# Mutating a nanobody against a Bosea DUF1488 protein

We start with a nanobody of 121 residues, modelled against a DUF1488 domain-containing protein from Bosea. The target sequence may be just one domain of that protein.

Here is the target: MRLAMAFVFDAHTAPDLANWRQGVRFCMVDGTRRATCLIGTSTLRELGPDELESDKQCLAQFYLHCGVIASAAARLLGAGVSEGNSIVQVMLANLL

And here is the starting nanobody: QVQLQESGGGLVQAGGSLRLSCTYSGQTYDNYLAGWFRQAPGKERETVATIFGSGGSTQYADAVKGRFTISRDNAKDTVYLEMNSLKPEDTAVYYCASKSLSLSEGGKWNWGQGTQVTVSS

Numbering runs sequentially along each chain, with no antibody scheme. Every structure and every verdict on binding here is computed rather than measured.

Look first at the target's loop from G48 to D50. The nanobody's framework residues F37 and W111 rest against P49, and its R45 forms a salt bridge with D50. From CDR3, W109 lies over G48 and P49 and hydrogen-bonds to the G48 backbone. Just before that loop, the target's E46 pairs with CDR3's K99, and its L47 meets CDR1's L33.

Further along, the target's L64 touches the nanobody's T47 and Q59, with Q59 also reaching H65. CDR2's F52 leans on the target's V68 and L95, while the nanobody's N31 and L101 meet the terminal L96.

We compare each variant with the baseline, meaning the best design so far.

## F52->N + L101->G + G106->E

With F52->N + L101->G + G106->E, predicted binding goes down. In the baseline, F52 covers the target's V68 and L95, L101 touches L96, and G106 grazes E46. The variant has no reliable pose, so we cannot read its contacts. Removing greasy side chains and putting an acid near the target's E46 could both hurt, but we cannot separate those effects.

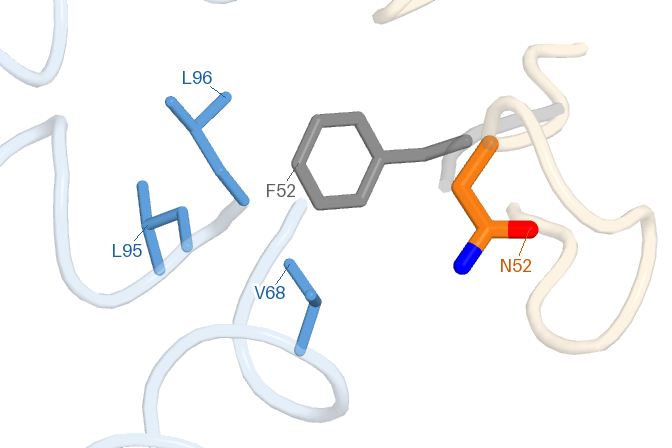
Here is F52->N, laid onto the baseline's pose near the target's V68, L95 and L96, with the old side chain gray, the new one orange and target residues blue. Only one of the repeated predictions is pictured each time, with dashes for its possible hydrogen bonds; the description keeps to bonds found in a majority of the models.

## W109->N

Following W109->N, the complex shows impaired binding in the model. Tryptophan offers the target's G48 and P49 a broad, flat surface, along with a hydrogen bond to the G48 backbone. With asparagine, the nanobody's placement becomes uncertain. Asparagine can donate a hydrogen bond too, but presumably lacks the reach and the surface.

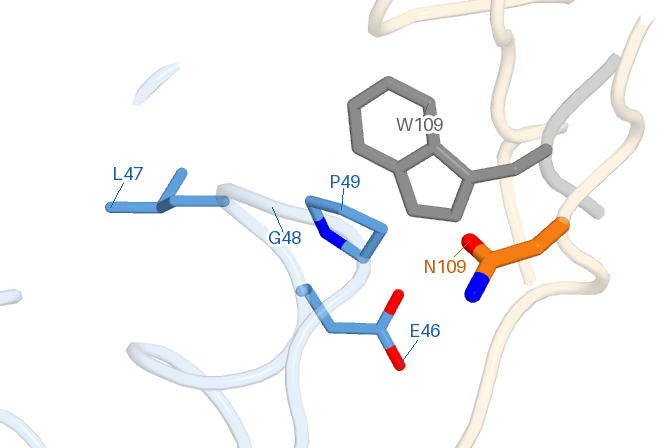
We see W109->N beside the target's E46, L47, G48 and P49.

## W109->L

Per the model, W109->L probably lowers affinity sharply. Leucine keeps this CDR3 position hydrophobic, but has neither a ring to lay over the target's P49 nor a side-chain donor for G48. Again no dependable pose emerges, which suggests that greasiness alone is not enough.

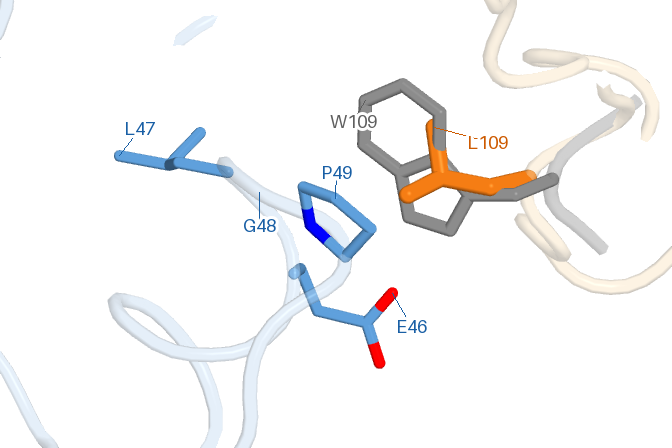
W109->L is laid onto the baseline's pose, with the target's E46 through P49.

## L33->N + F52->D + W109->Y

Following L33->N + F52->D + W109->Y, predicted binding is greatly reduced. The original residues meet the target at L47, at V68 and L95, and at G48 and P49, respectively. These are largely nonpolar contacts, for which asparagine and aspartate seem poor partners. But the model cannot settle on an arrangement, and no single mutation can take the blame.

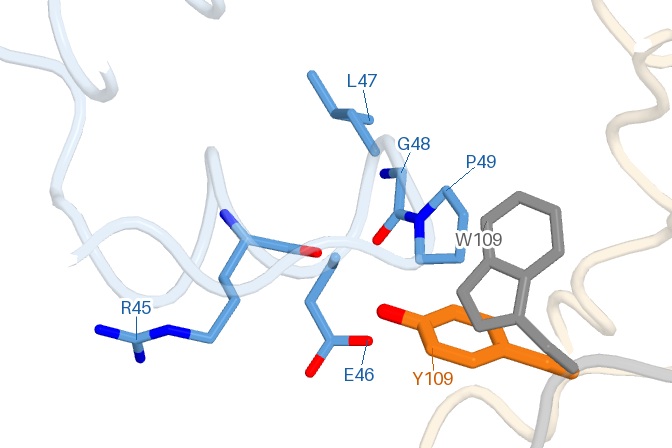
W109->Y is laid onto the baseline's pose, with the target's R45 through P49.

## S102->V

With S102->V, predicted binding stays about where it is. This CDR3 serine only brushes the target's L96, and valine makes no lasting contact. A greasier side chain apparently finds nothing to bury here, so we keep the baseline.

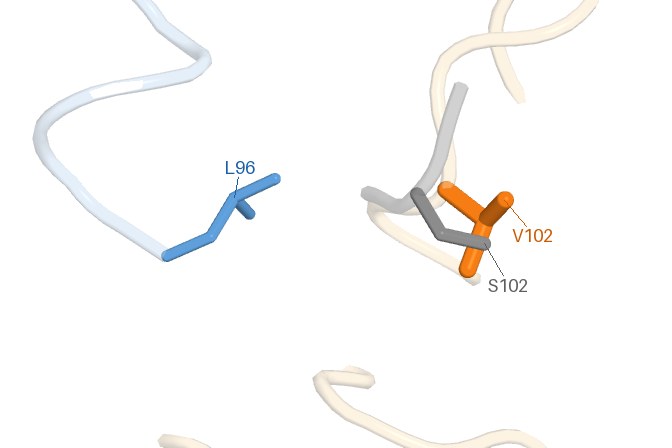
This view shows S102->V and the target's L96.

## L101->S

Following L101->S, the complex shows essentially unchanged binding in the model. Serine gives up leucine's contact with the target's L96, and elsewhere the nanobody's Q59 slips off L64. Both contacts appear dispensable, a reminder that touching the target is different from holding it. The mutation is not carried forward.

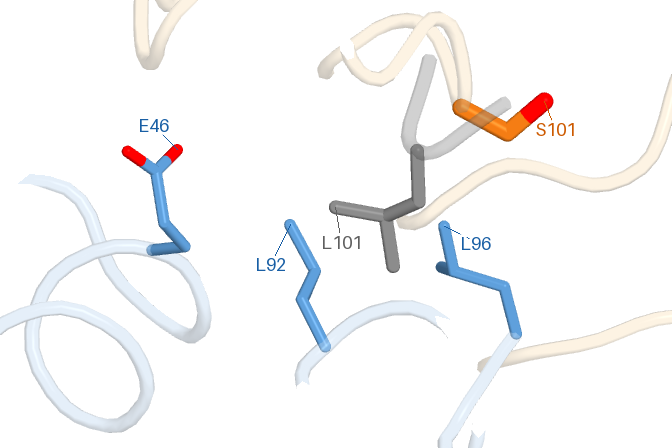
Here L101->S appears with the target's E46, L92 and L96.

## T50->V + F52->L + S102->D

Per the model, T50->V + F52->L + S102->D probably does little to affinity. In CDR2, V50 skims the target's H65 just as threonine does, and L52 keeps L95 but lets go of V68. D102 loses the faint touch on L96, and Q59 again leaves L64. Leucine may preserve enough hydrophobic contact at position 52, at least in this company. We stay with the starting design.

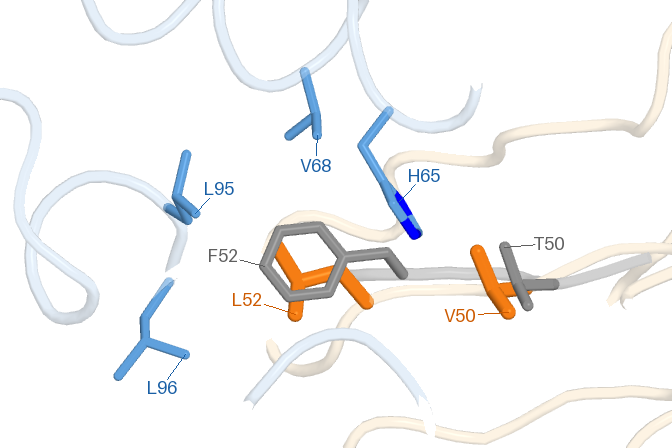
F52->L and T50->V are shown with the target's H65, V68, L95 and L96.

## K99->Y

Following K99->Y, predicted binding is severely reduced. The CDR3 lysine forms a salt bridge with the target's E46 and hydrogen-bonds to its backbone. With tyrosine, we get no trustworthy pose. The likely reason is that a neutral, rigid ring cannot replace a positive charge on a flexible arm.

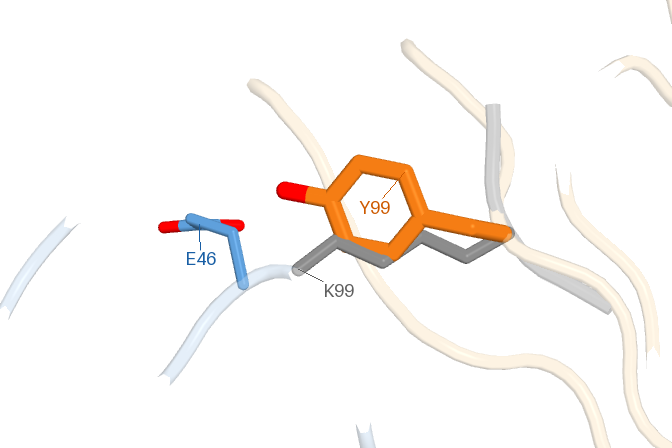
K99->Y is laid onto the baseline's pose beside the target's E46.

## Q59->Y

With Q59->Y, predicted binding goes down. The CDR2 glutamine lies against the target's helical L64 and H65, while the tyrosine variant cannot be placed with confidence. We have already seen the L64 contact go without cost, so the trouble may be fitting a bulky ring against this helix.

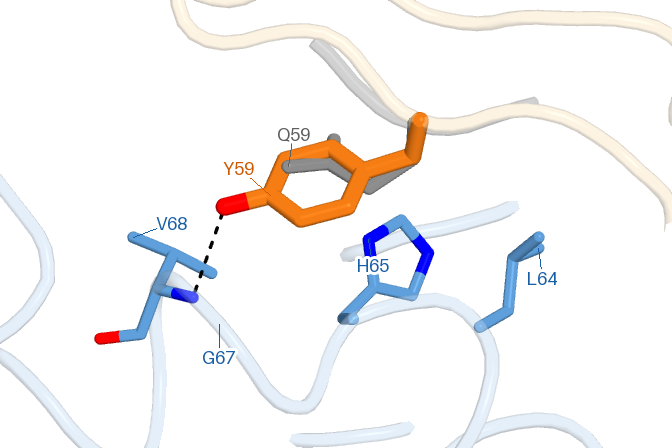
We see Q59->Y with the target's L64, H65, G67 and V68.

## F52->P

Following F52->P, the complex shows badly impaired binding in the model. Proline removes the ring that spans the target's V68 and L95, and the pose becomes unreliable. It also restricts the backbone and has no amide hydrogen, so it may distort CDR2 as well as falling short of the target.

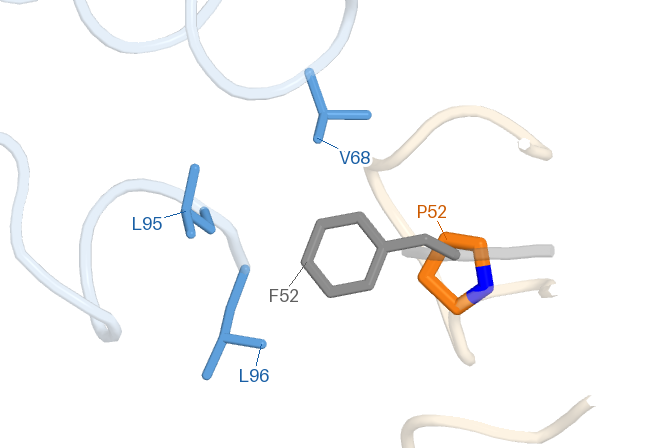
Here is F52->P with the target's V68, L95 and L96.

## D30->S

Per the model, D30->S probably boosts affinity. Neither aspartate nor serine at this CDR1 position holds a steady contact with the target. Elsewhere, the nanobody's K99 now also nestles against E46. Removing a negative charge might help indirectly, but the local contacts do not explain the gain. D30->S joins the baseline.

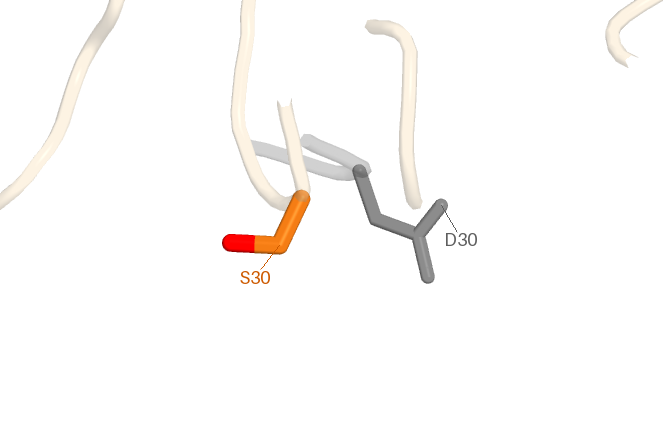
D30->S is shown with the old nanobody laid onto the new pose, and no target residue is close enough to draw.

## L33->Y

Following L33->Y, predicted binding is reduced. Tyrosine still meets the target's L47, as leucine does, but nearby in CDR1, N31 loses its contact with L96. Perhaps the larger ring nudges the loop out of place without adding anything useful. We keep leucine.

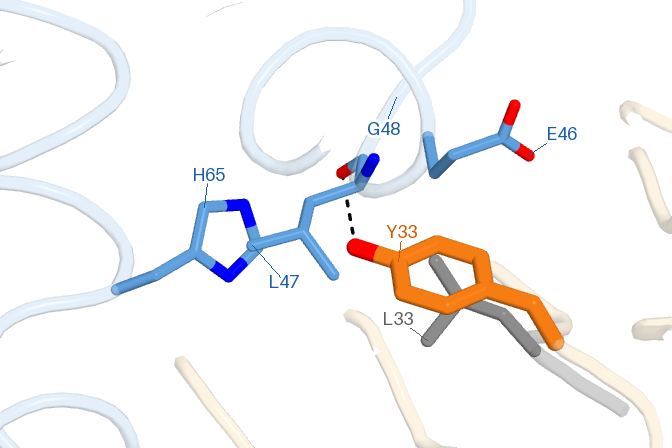
This view shows L33->Y with the target's E46, L47, G48 and H65.

## W109->F

With W109->F, predicted binding goes down steeply. Phenylalanine still covers the target's G48 and P49, but the hydrogen bond to the G48 backbone is gone. The nanobody's N31 also leaves L96, and K99 loses its close packing with E46. A ring alone seems insufficient, and tryptophan's ring NH may help hold the whole interface in register.

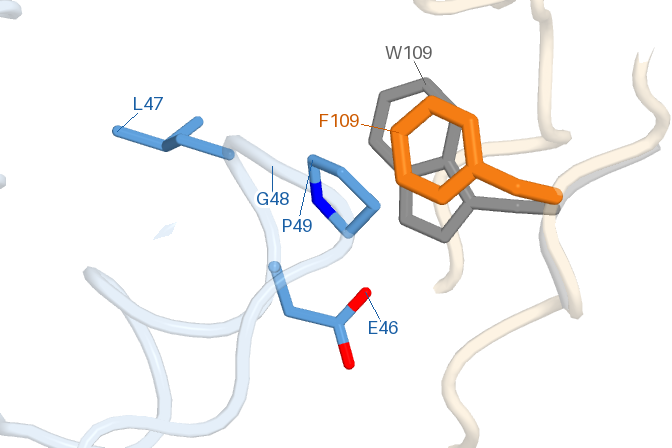
W109->F appears beside the target's E46 through P49.

## G55->N

Following G55->N, the complex shows improved binding in the model. The CDR2 glycine has no stable contact, whereas asparagine hydrogen-bonds to the backbone of the target's L95. Carbonyls at the end of a helix often lack partners, so a small amide plausibly suits this spot. Our baseline now carries D30->S + G55->N.

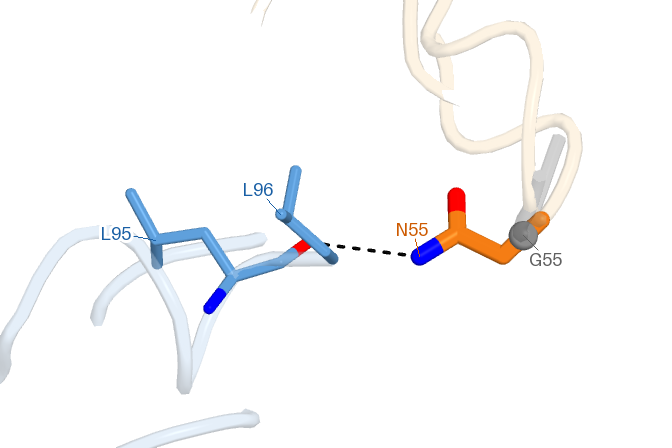
Here is G55->N with the target's L95 and L96.

## F52->Y + L103->S + G107->N

Per the model, F52->Y + L103->S + G107->N probably boosts affinity. In the current baseline, F52 touches the target's L47, V68 and L96. Tyrosine keeps V68 and now lies against H65, hydrogen-bonding to it, presumably through its hydroxyl. In CDR3, S103 reaches the target's A93, where leucine has no steady contact, and N107 only grazes E46, as glycine does.

Elsewhere, the nanobody's E105 settles against S42 and hydrogen-bonds to it, while N55 loses its bond to L95 and L101 leaves L96. The interface has shifted, so the credit belongs to the set, and all three mutations enter the baseline.

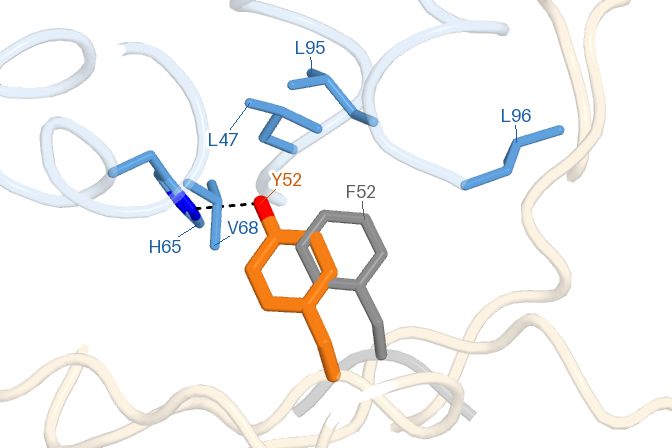
We see F52->Y with the target's L47, H65, V68, L95 and L96.

## Y52->M

Following Y52->M, predicted binding is greatly reduced. Methionine touches the target's L95, giving up V68 and both the packing and the hydrogen bond with H65. The nanobody's L101 returns to L96, but Q59 leaves L64, S103 leaves A93, and E105 loses its bond to S42.

Recall that leucine, which also touches only L95, is tolerated in an earlier combination. That comparison is against phenylalanine in a different background. Here tyrosine seems to support the shifted arrangement, though this does not tell us what F52->Y would do alone.

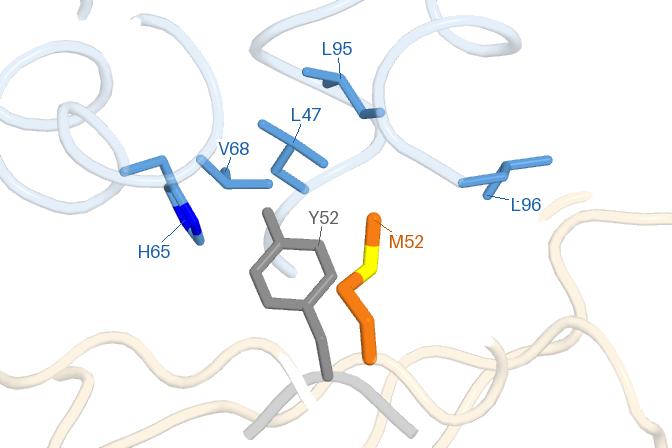
Y52->M is shown with the target's L47, H65, V68, L95 and L96.

## W109->F on the Y52 baseline

With W109->F in this newer background, predicted binding goes down, though less steeply than before. The ring again stays on the target's G48 and P49 while the backbone hydrogen bond disappears, and this time S103 comes away from A93. Losing the same bond in both backgrounds strengthens the inference that it matters.

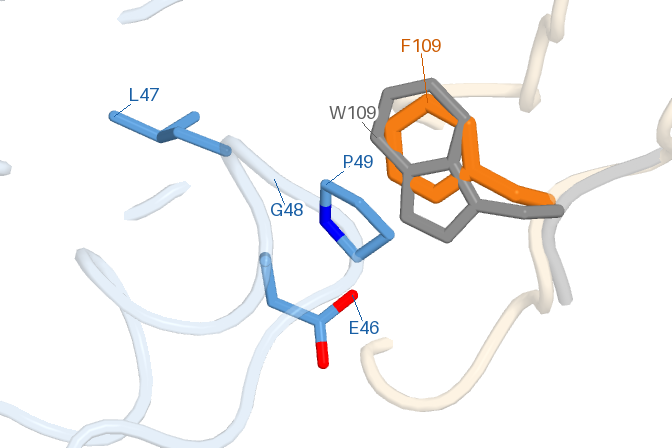
Here W109->F appears with the target's E46, L47, G48 and P49.

## K99->Y + E105->H + W109->F

Following K99->Y + E105->H + W109->F, the complex shows severely impaired binding in the model. The baseline's E105 bonds to the target's S42 but sits near the like-charged E46, a repulsion histidine could relieve. Yet the variant also removes K99's salt bridge and W109's hydrogen bond, and no convincing pose remains. Since K99->Y and W109->F each fare poorly alone, we learn little about histidine.

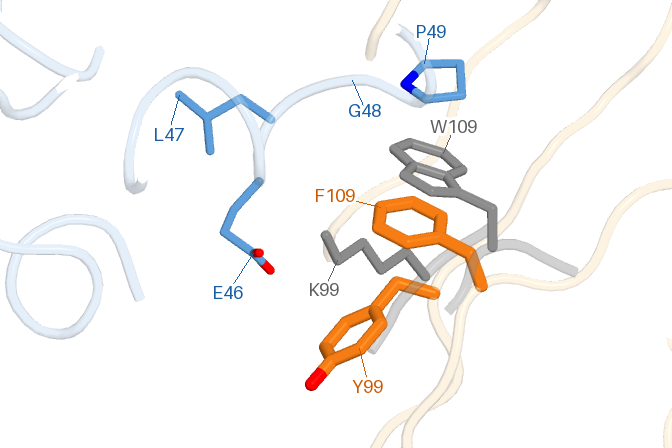
W109->F and K99->Y are laid onto the baseline's pose, with the target's E46 through P49.

## What this target wants

The best design carries D30->S + F52->Y + G55->N + L103->S + G107->N. Its interface is confidently modelled, and its predicted binding is far better than that of the starting design.

Here is its sequence: QVQLQESGGGLVQAGGSLRLSCTYSGQTYSNYLAGWFRQAPGKERETVATIYGSNGSTQYADAVKGRFTISRDNAKDTVYLEMNSLKPEDTAVYYCASKSLSSSEGNKWNWGQGTQVTVSS

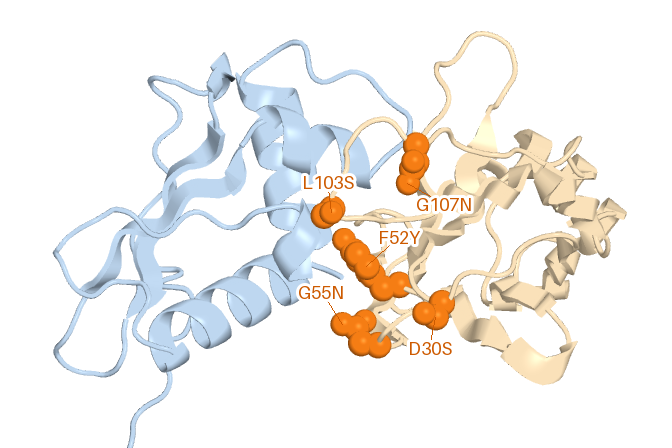
The whole final complex is shown with the target pale blue, the nanobody pale orange, and side chains that differ from the start as orange spheres.

The predictions favor a firm hold on the target's stretch from E46 to D50. Keep the nanobody's K99 as a positive partner for E46, and keep W109, which supplies both a broad ring and a hydrogen bond to the G48 backbone. The framework's F37, W111 and R45 complete that hold, although no variant tests them.

At nanobody position 52, the predictions favor tyrosine, whose ring and hydroxyl suit the target's V68 and H65. It comes together with S103 and N107, in a pose where CDR3 also reaches A93 and S42. Leucine at 33 and glutamine at 59 both fare better than tyrosine. Serine at 30 and asparagine at 55 each improve predicted binding, though neither has a steady target contact in the best design. Positions 101 and 102 look more forgiving.

What the predictions disfavor is trading away the charge of K99, replacing W109 even with another aromatic, putting proline at 52, or exchanging Y52 for methionine. On this target, hydrophobic contact seems to work best when a well-placed polar interaction comes with it.